# Substitutions in a minibinder against Blautia HPr

The target is an HPr family phosphocarrier protein from Blautia. The site is a mostly helical surface where hydrophobic side chains lie among serines and charged residues.

Target sequence: MTTANKTIKINDIEAAKKLVSAAVRCPFDIDIVSKGKIFIDAKSILGVLSLGIEEPLELKYEGYDENFESIVSSMLS

Starting binder, 69 residues: SEEDEAILDKALPEARALVKYQKENLSPEELAGLDPKMQAIFDGLSRIAKGNERILESIRSIMYDFFFN

Predicted structure:
Amino acid sequence: MTTANKTIKINDIEAAKKLVSAAVRCPFDIDIVSKGKIFIDAKSILGVLSLGIEEPLELKYEGYDENFESIVSSMLS
Amino acid sequence: SEEDEAILDKALPEARALVKYQKENLSPEELAGLDPKMQAIFDGLSRIAKGNERILESIRSIMYDFFFN
């Protein structure tokens, strides 16, 4: 069982699209936590857009997907 | 692009359902509190839809429903 908690920053709309596209291919849930209390489904482009593109965000998930990890690593803050 | 269209094909029905839910269930004060969040959503969707006037018209219709209906 792999548990992950990572801090990312989404710098533009292209990054938001990449994150969501990679997340929807994962068989496990992926949560984005904003300001320690707002939980958004990383598989929802509406949710991601609602958070503001330039804010640091926490990703929380239990699972591993090589493609998703590659995309996330490009956004680590 | 095909990827952009796929994102928008899913997002537009979700946005319509979201706005309908909000207008039917939230007070005017709660709706006003959502203005910045919804503006960010509509701006983002419009950026993804850049160059597709049919989709942009759909986004504007949903935005109008939220802000003015």

All structures here are computed, so every effect on binding is a prediction rather than a measurement.

In the binder's first helix, D4 forms a salt bridge with target K17, I7 lies against target K17 and I45, and A15 meets target L46. Its second helix sets K37, I41, L45 and I48 along a patch running from target S50 to I13.

## E14M and A15F

In the first helix, binder E14 grazes target S44 and L46, while A15 rests on L46. Together, E14M and A15F amount to a large predicted downgrade from the starting design. The variant has no reliable pose. Phenylalanine may crowd target L46, or the glutamate may be missed, but the two effects cannot be separated.

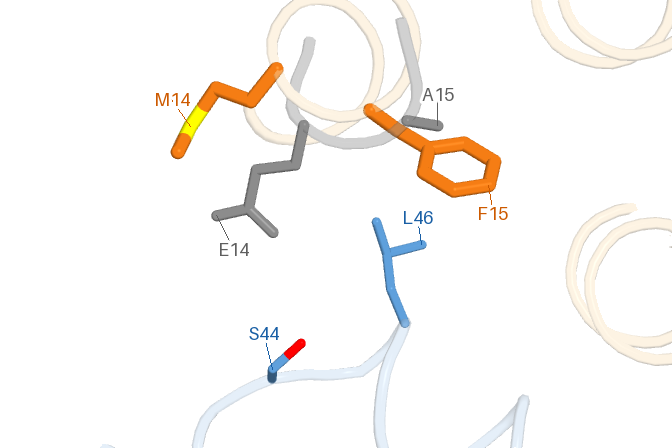
E14M and A15F are overlaid on the earlier pose, with old side chains gray, new ones orange, and target S44 and L46 blue. Only one of the repeated predictions is pictured each time, with dashes for its possible hydrogen bonds; the text goes by what most predictions agree on, which may be fewer bonds.

## D4Y

Binder D4 pairs with target K17. With D4Y, the binder is expected to bind far less tightly than the starting design. No dependable placement emerges, plausibly because a bulky, neutral tyrosine cannot replace the salt bridge.

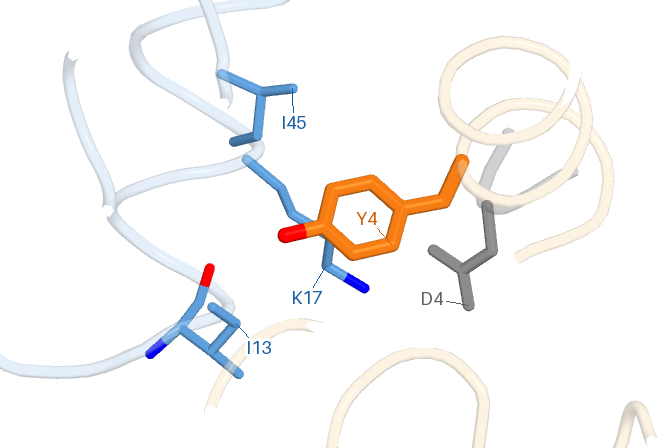
D4Y is overlaid on the earlier pose beside target I13, K17 and I45.

## R47I

Binder R47, in the second helix, has no stable contact with the target. The binder with R47I is predicted to fall far short of the starting design. Its pose is uncertain, and the contacts do not explain the loss. A hydrophobic, β-branched residue may suit this helical position poorly.

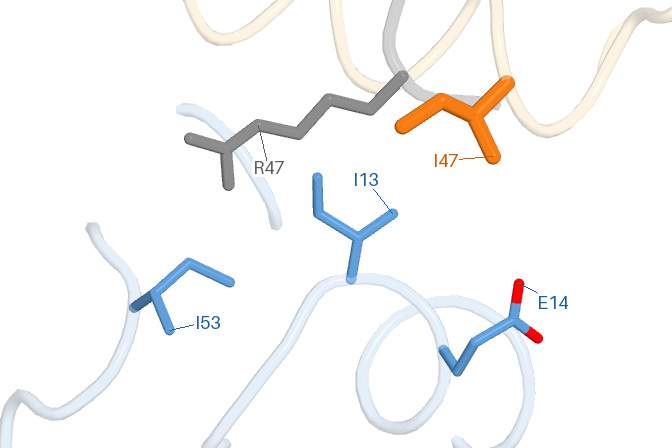
R47I is shown with target I13, E14 and I53.

## I41P

I41P replaces a second-helix isoleucine that lies against target L49 and S50. The computed verdict is a large loss. The binder has no clear docking position, probably because proline both removes hydrophobic bulk and interrupts the helix's backbone hydrogen bonds.

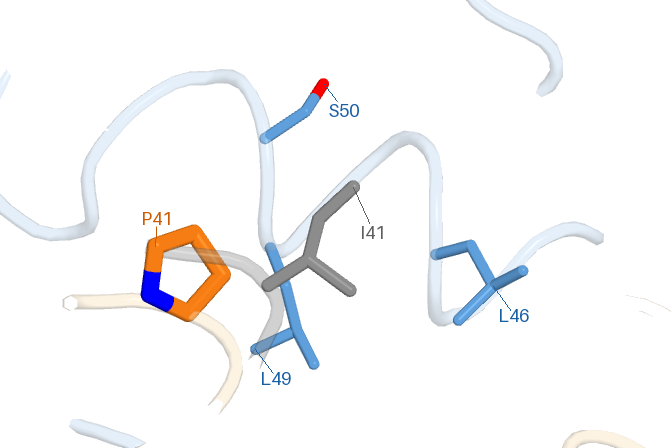
I41P is overlaid on the earlier pose near target L46, L49 and S50.

## G44A

Binder G44, in the second helix, only brushes target I13 and L49. G44A is a predicted upgrade to binding and is carried forward. Alanine nestles against both residues, suggesting that its methyl group fills a small gap; it may also steady the helix.

Contacts shift elsewhere too. Binder E3 gains a salt bridge with target R25, and binder I7 trades target K17 for V20 and S21. Binder A15 and I41 lose their packing against target L46 and L49, respectively.

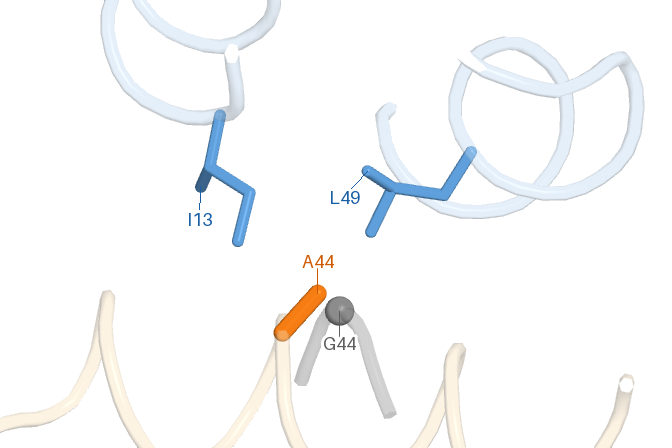
G44A is shown with target I13 and L49.

## L45M

The neighboring binder residue, L45, now rests on target L49. With L45M, binding is expected to be far weaker than in the best design so far. No convincing pose remains. Methionine is also hydrophobic, so the fit may depend on leucine's branched, less flexible shape.

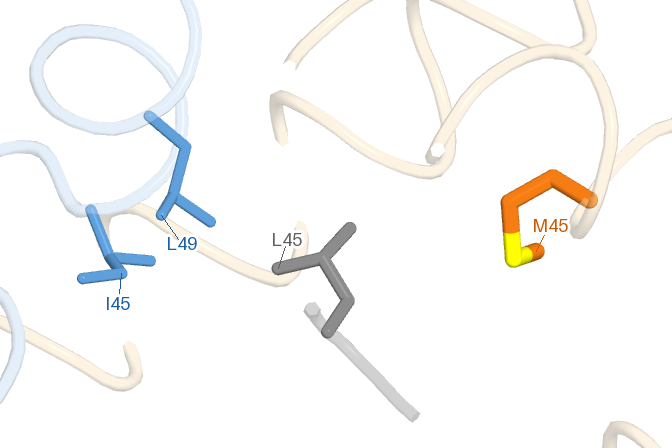
L45M is overlaid on the earlier pose beside target I45 and L49.

## A11G

Binder A11, in the first helix, lightly touches target I45 and L46. The binder with A11G is predicted to underperform the best design so far by a wide margin. Its placement is unresolved. Glycine may loosen the helix and leave a gap where the methyl group sat.

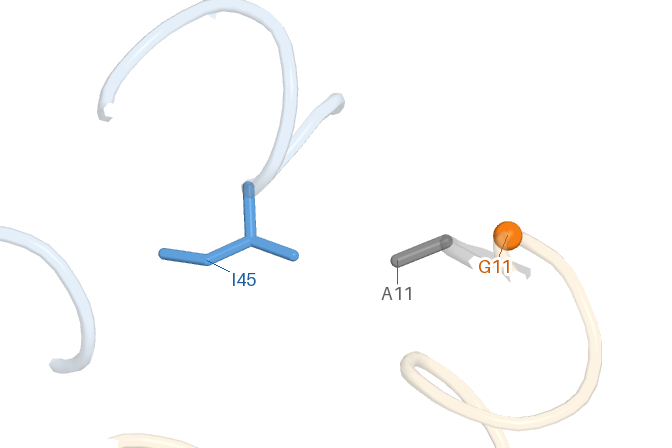
A11G is overlaid on the earlier pose next to target I45.

## R47E and E57R

Binder R47 now leans on target I13, while binder E57, in the third helix, makes no lasting target contact. For R47E with E57R, the computed verdict is a gain, and both are carried forward. Neither new residue steadily touches the target, so contacts do not explain the result, and this variant alone cannot assign the credit.

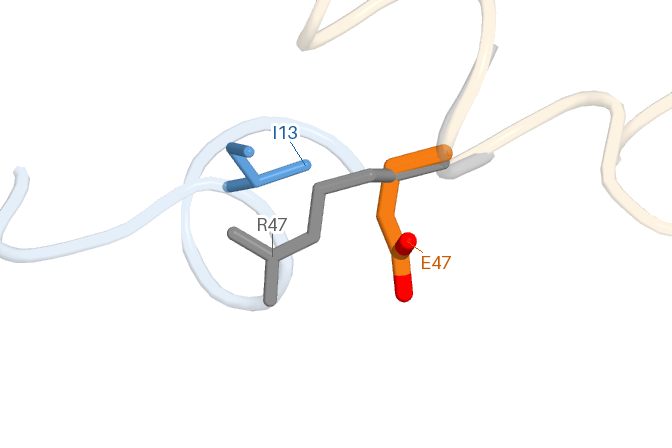
R47E is shown with target I13.

## E3Q and K10F

In the first helix, binder E3 forms a salt bridge with target R25, and binder K10 skims the target loop at K43 and S44. E3Q with K10F counts as a large predicted downgrade. No reliable pose is found. Losing the charge pair could be responsible, as could placing an aromatic ring beside a polar loop.

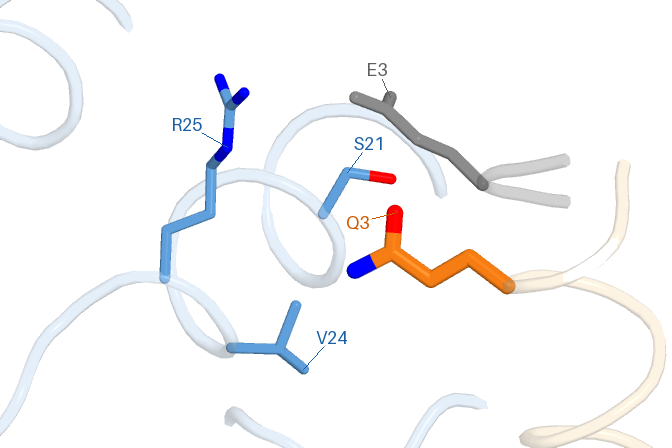
E3Q is shown with target S21, V24 and R25.

## A44M

Binder A44 sits against target I13 and L49. With A44M, the binder is expected to bind much less tightly. It has no well-defined pose. Since alanine surpasses both glycine and methionine, the space probably accommodates a methyl group but not a long side chain.

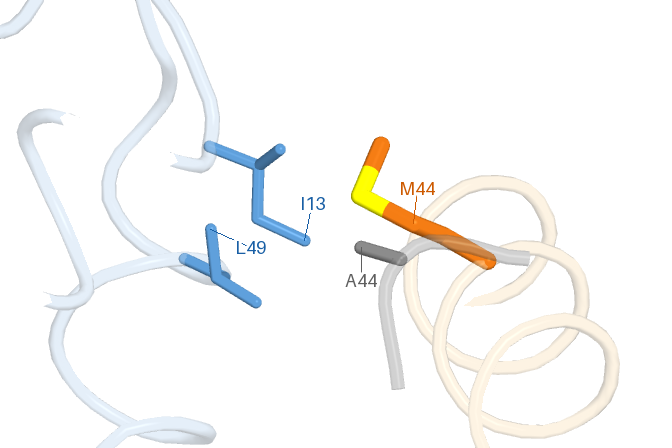
A44M is shown with target I13 and L49.

## K10R

Binder K10 makes only glancing contact with target K43 and S44. The binder with K10R roughly matches the best design so far in predicted binding, and lysine is retained. Arginine forms a salt bridge with target D41, lies against target K43 and hydrogen-bonds to its backbone. The cost of desolvating and ordering these groups may offset the added contacts.

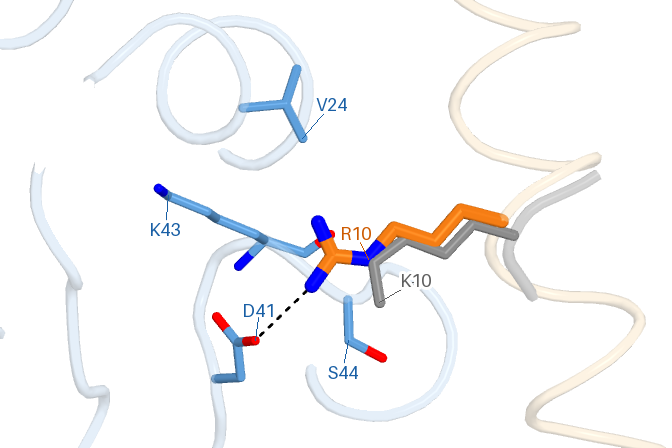
K10R is shown with target V24, D41, K43 and S44.

## R57E

R57E restores the original glutamate at a third-helix position with no stable target contact. The computed verdict is neutral, and binder R57 stays. Glutamate does not engage the target either. Because the reversal changes little, the earlier paired gain probably comes from R47E.

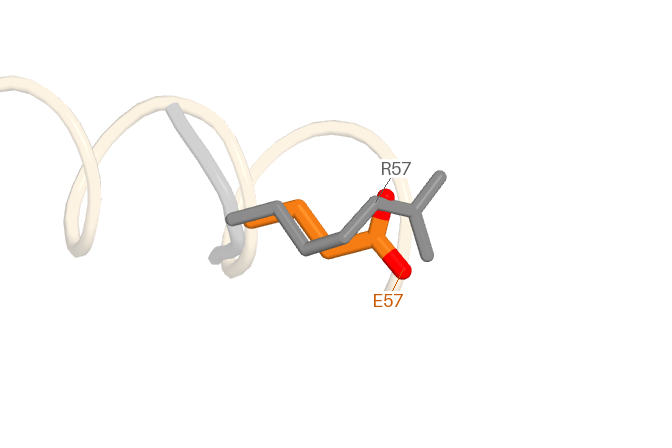
R57E is shown with no target residue near enough to draw.

## G33A

Binder G33, in the second helix, has no persistent contact with the target. G33A is predicted to be neutral for binding and is not kept. Alanine adds no contact here, which suggests that the same change at binder position 44 owes its benefit mainly to local packing.

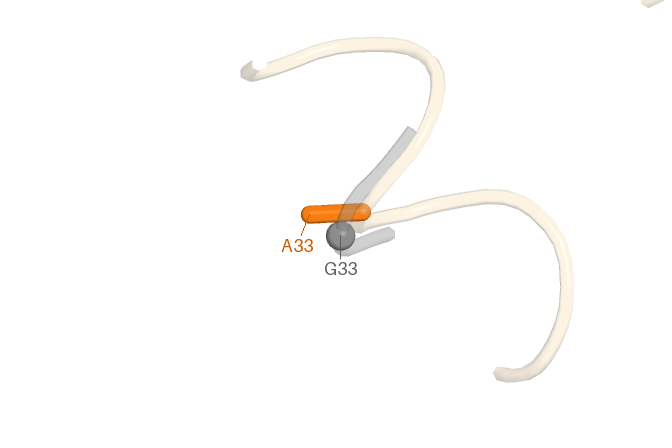
G33A is shown with no target residue in drawing range.

## P13R

Binder P13 lies within the first helix and does not steadily engage the target. With P13R, the binder is expected to bind more tightly, and the substitution is carried forward. Arginine makes no lasting target contact either, but binder I7 now reaches target V24. Removing proline may regularize the helix and seat it better.

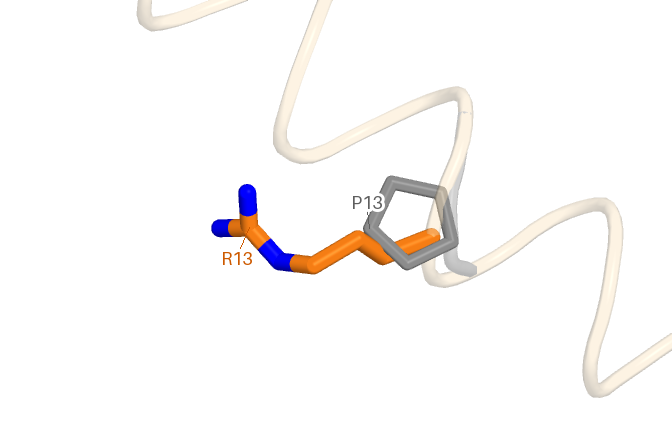
P13R is shown with no target residue close enough to appear.

## E14V

Binder E14 now hydrogen-bonds to target S44. The binder with E14V is predicted to trail far behind the best design so far. Its pose is uncertain. Valine's side chain cannot form that bond and is less suited to a helix, either of which could explain the loss. The earlier E14M variant also lacks this polar group.

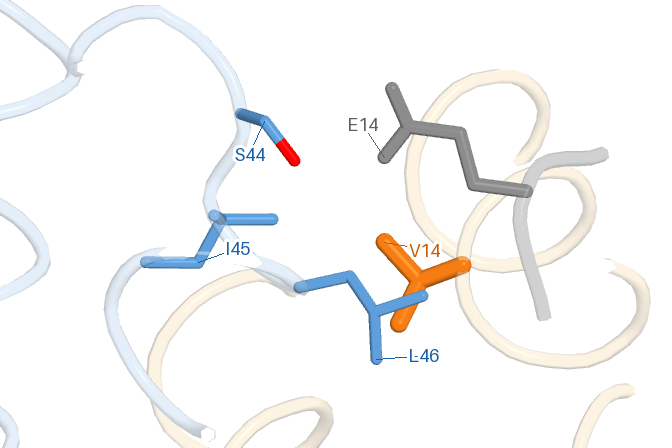
E14V is overlaid on the earlier pose beside target S44, I45 and L46.

## A11L

A11L enlarges the first-helix alanine that just reaches target I45 and L46. The computed verdict is a large loss. No dependable pose results, perhaps because leucine holds the helix away from the target. With glycine also disfavored, this position appears to have a narrow size tolerance.

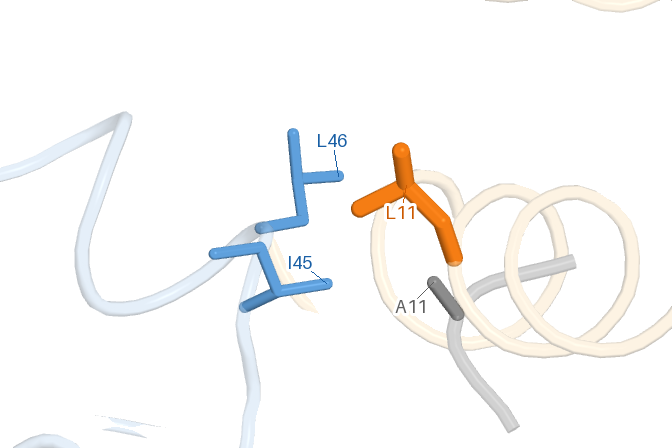
A11L is shown with target I45 and L46.

## L45V

Binder L45 presses against target L49 from the second helix. L45V is a large predicted downgrade to binding. Valine only grazes target L49, probably because it is too short. Together with L45M, this suggests that both reach and shape matter.

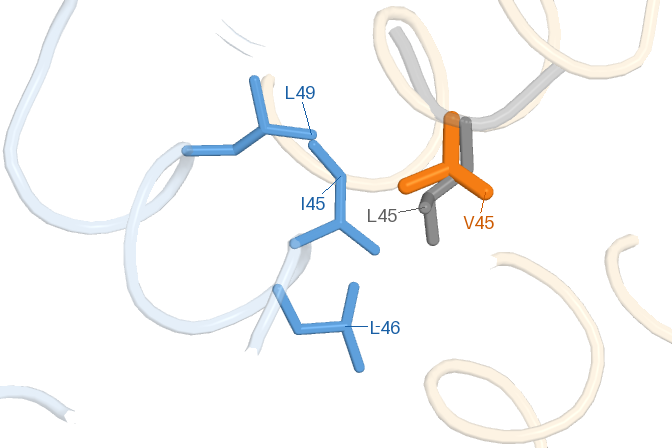
L45V is shown with target I45, L46 and L49.

## The final design

The best design overall carries P13R, G44A, R47E and E57R. It is predicted to bind far better than the starting design, and its interface is modelled with confidence.

Final sequence: SEEDEAILDKALREARALVKYQKENLSPEELAGLDPKMQAIFDALSEIAKGNERILRSIRSIMYDFFFN

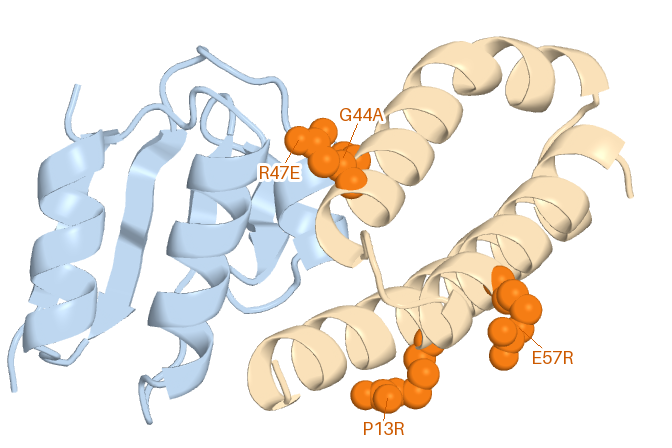
The final complex is shown with the target pale blue, the binder pale orange, and side chains that differ from the start as orange spheres.

## What this target wants from a binder

The predictions favor a closely fitted hydrophobic center. Binder I7 covers target V20, S21, V24 and I45, and binder I48 meets target I13, K17 and I45, although neither position is varied here. Binder I41 rests on target S50. Leucine is preferred at binder position 45, against target L49, and alanine at positions 44 and 11, where both glycine and a larger residue fare worse.

Around this center, the models favor complementary polar side chains. Binder E3, D4 and K10 pair with target R25, K17 and D41, respectively, and arginine serves about as well at position 10. Binder E14 hydrogen-bonds to target S44, and binder K37 to the backbone of target S50. Single substitutions give the clearest support for keeping binder D4 and E14.

Outside the direct contacts, the predictions prefer glutamate at binder position 47 and arginine over proline at 13, while positions 33 and 57 tolerate the changes tried. They argue against proline within the contacting helices, extra bulk at the tight alanine positions, and hydrophobic replacements for the charged residues around the site.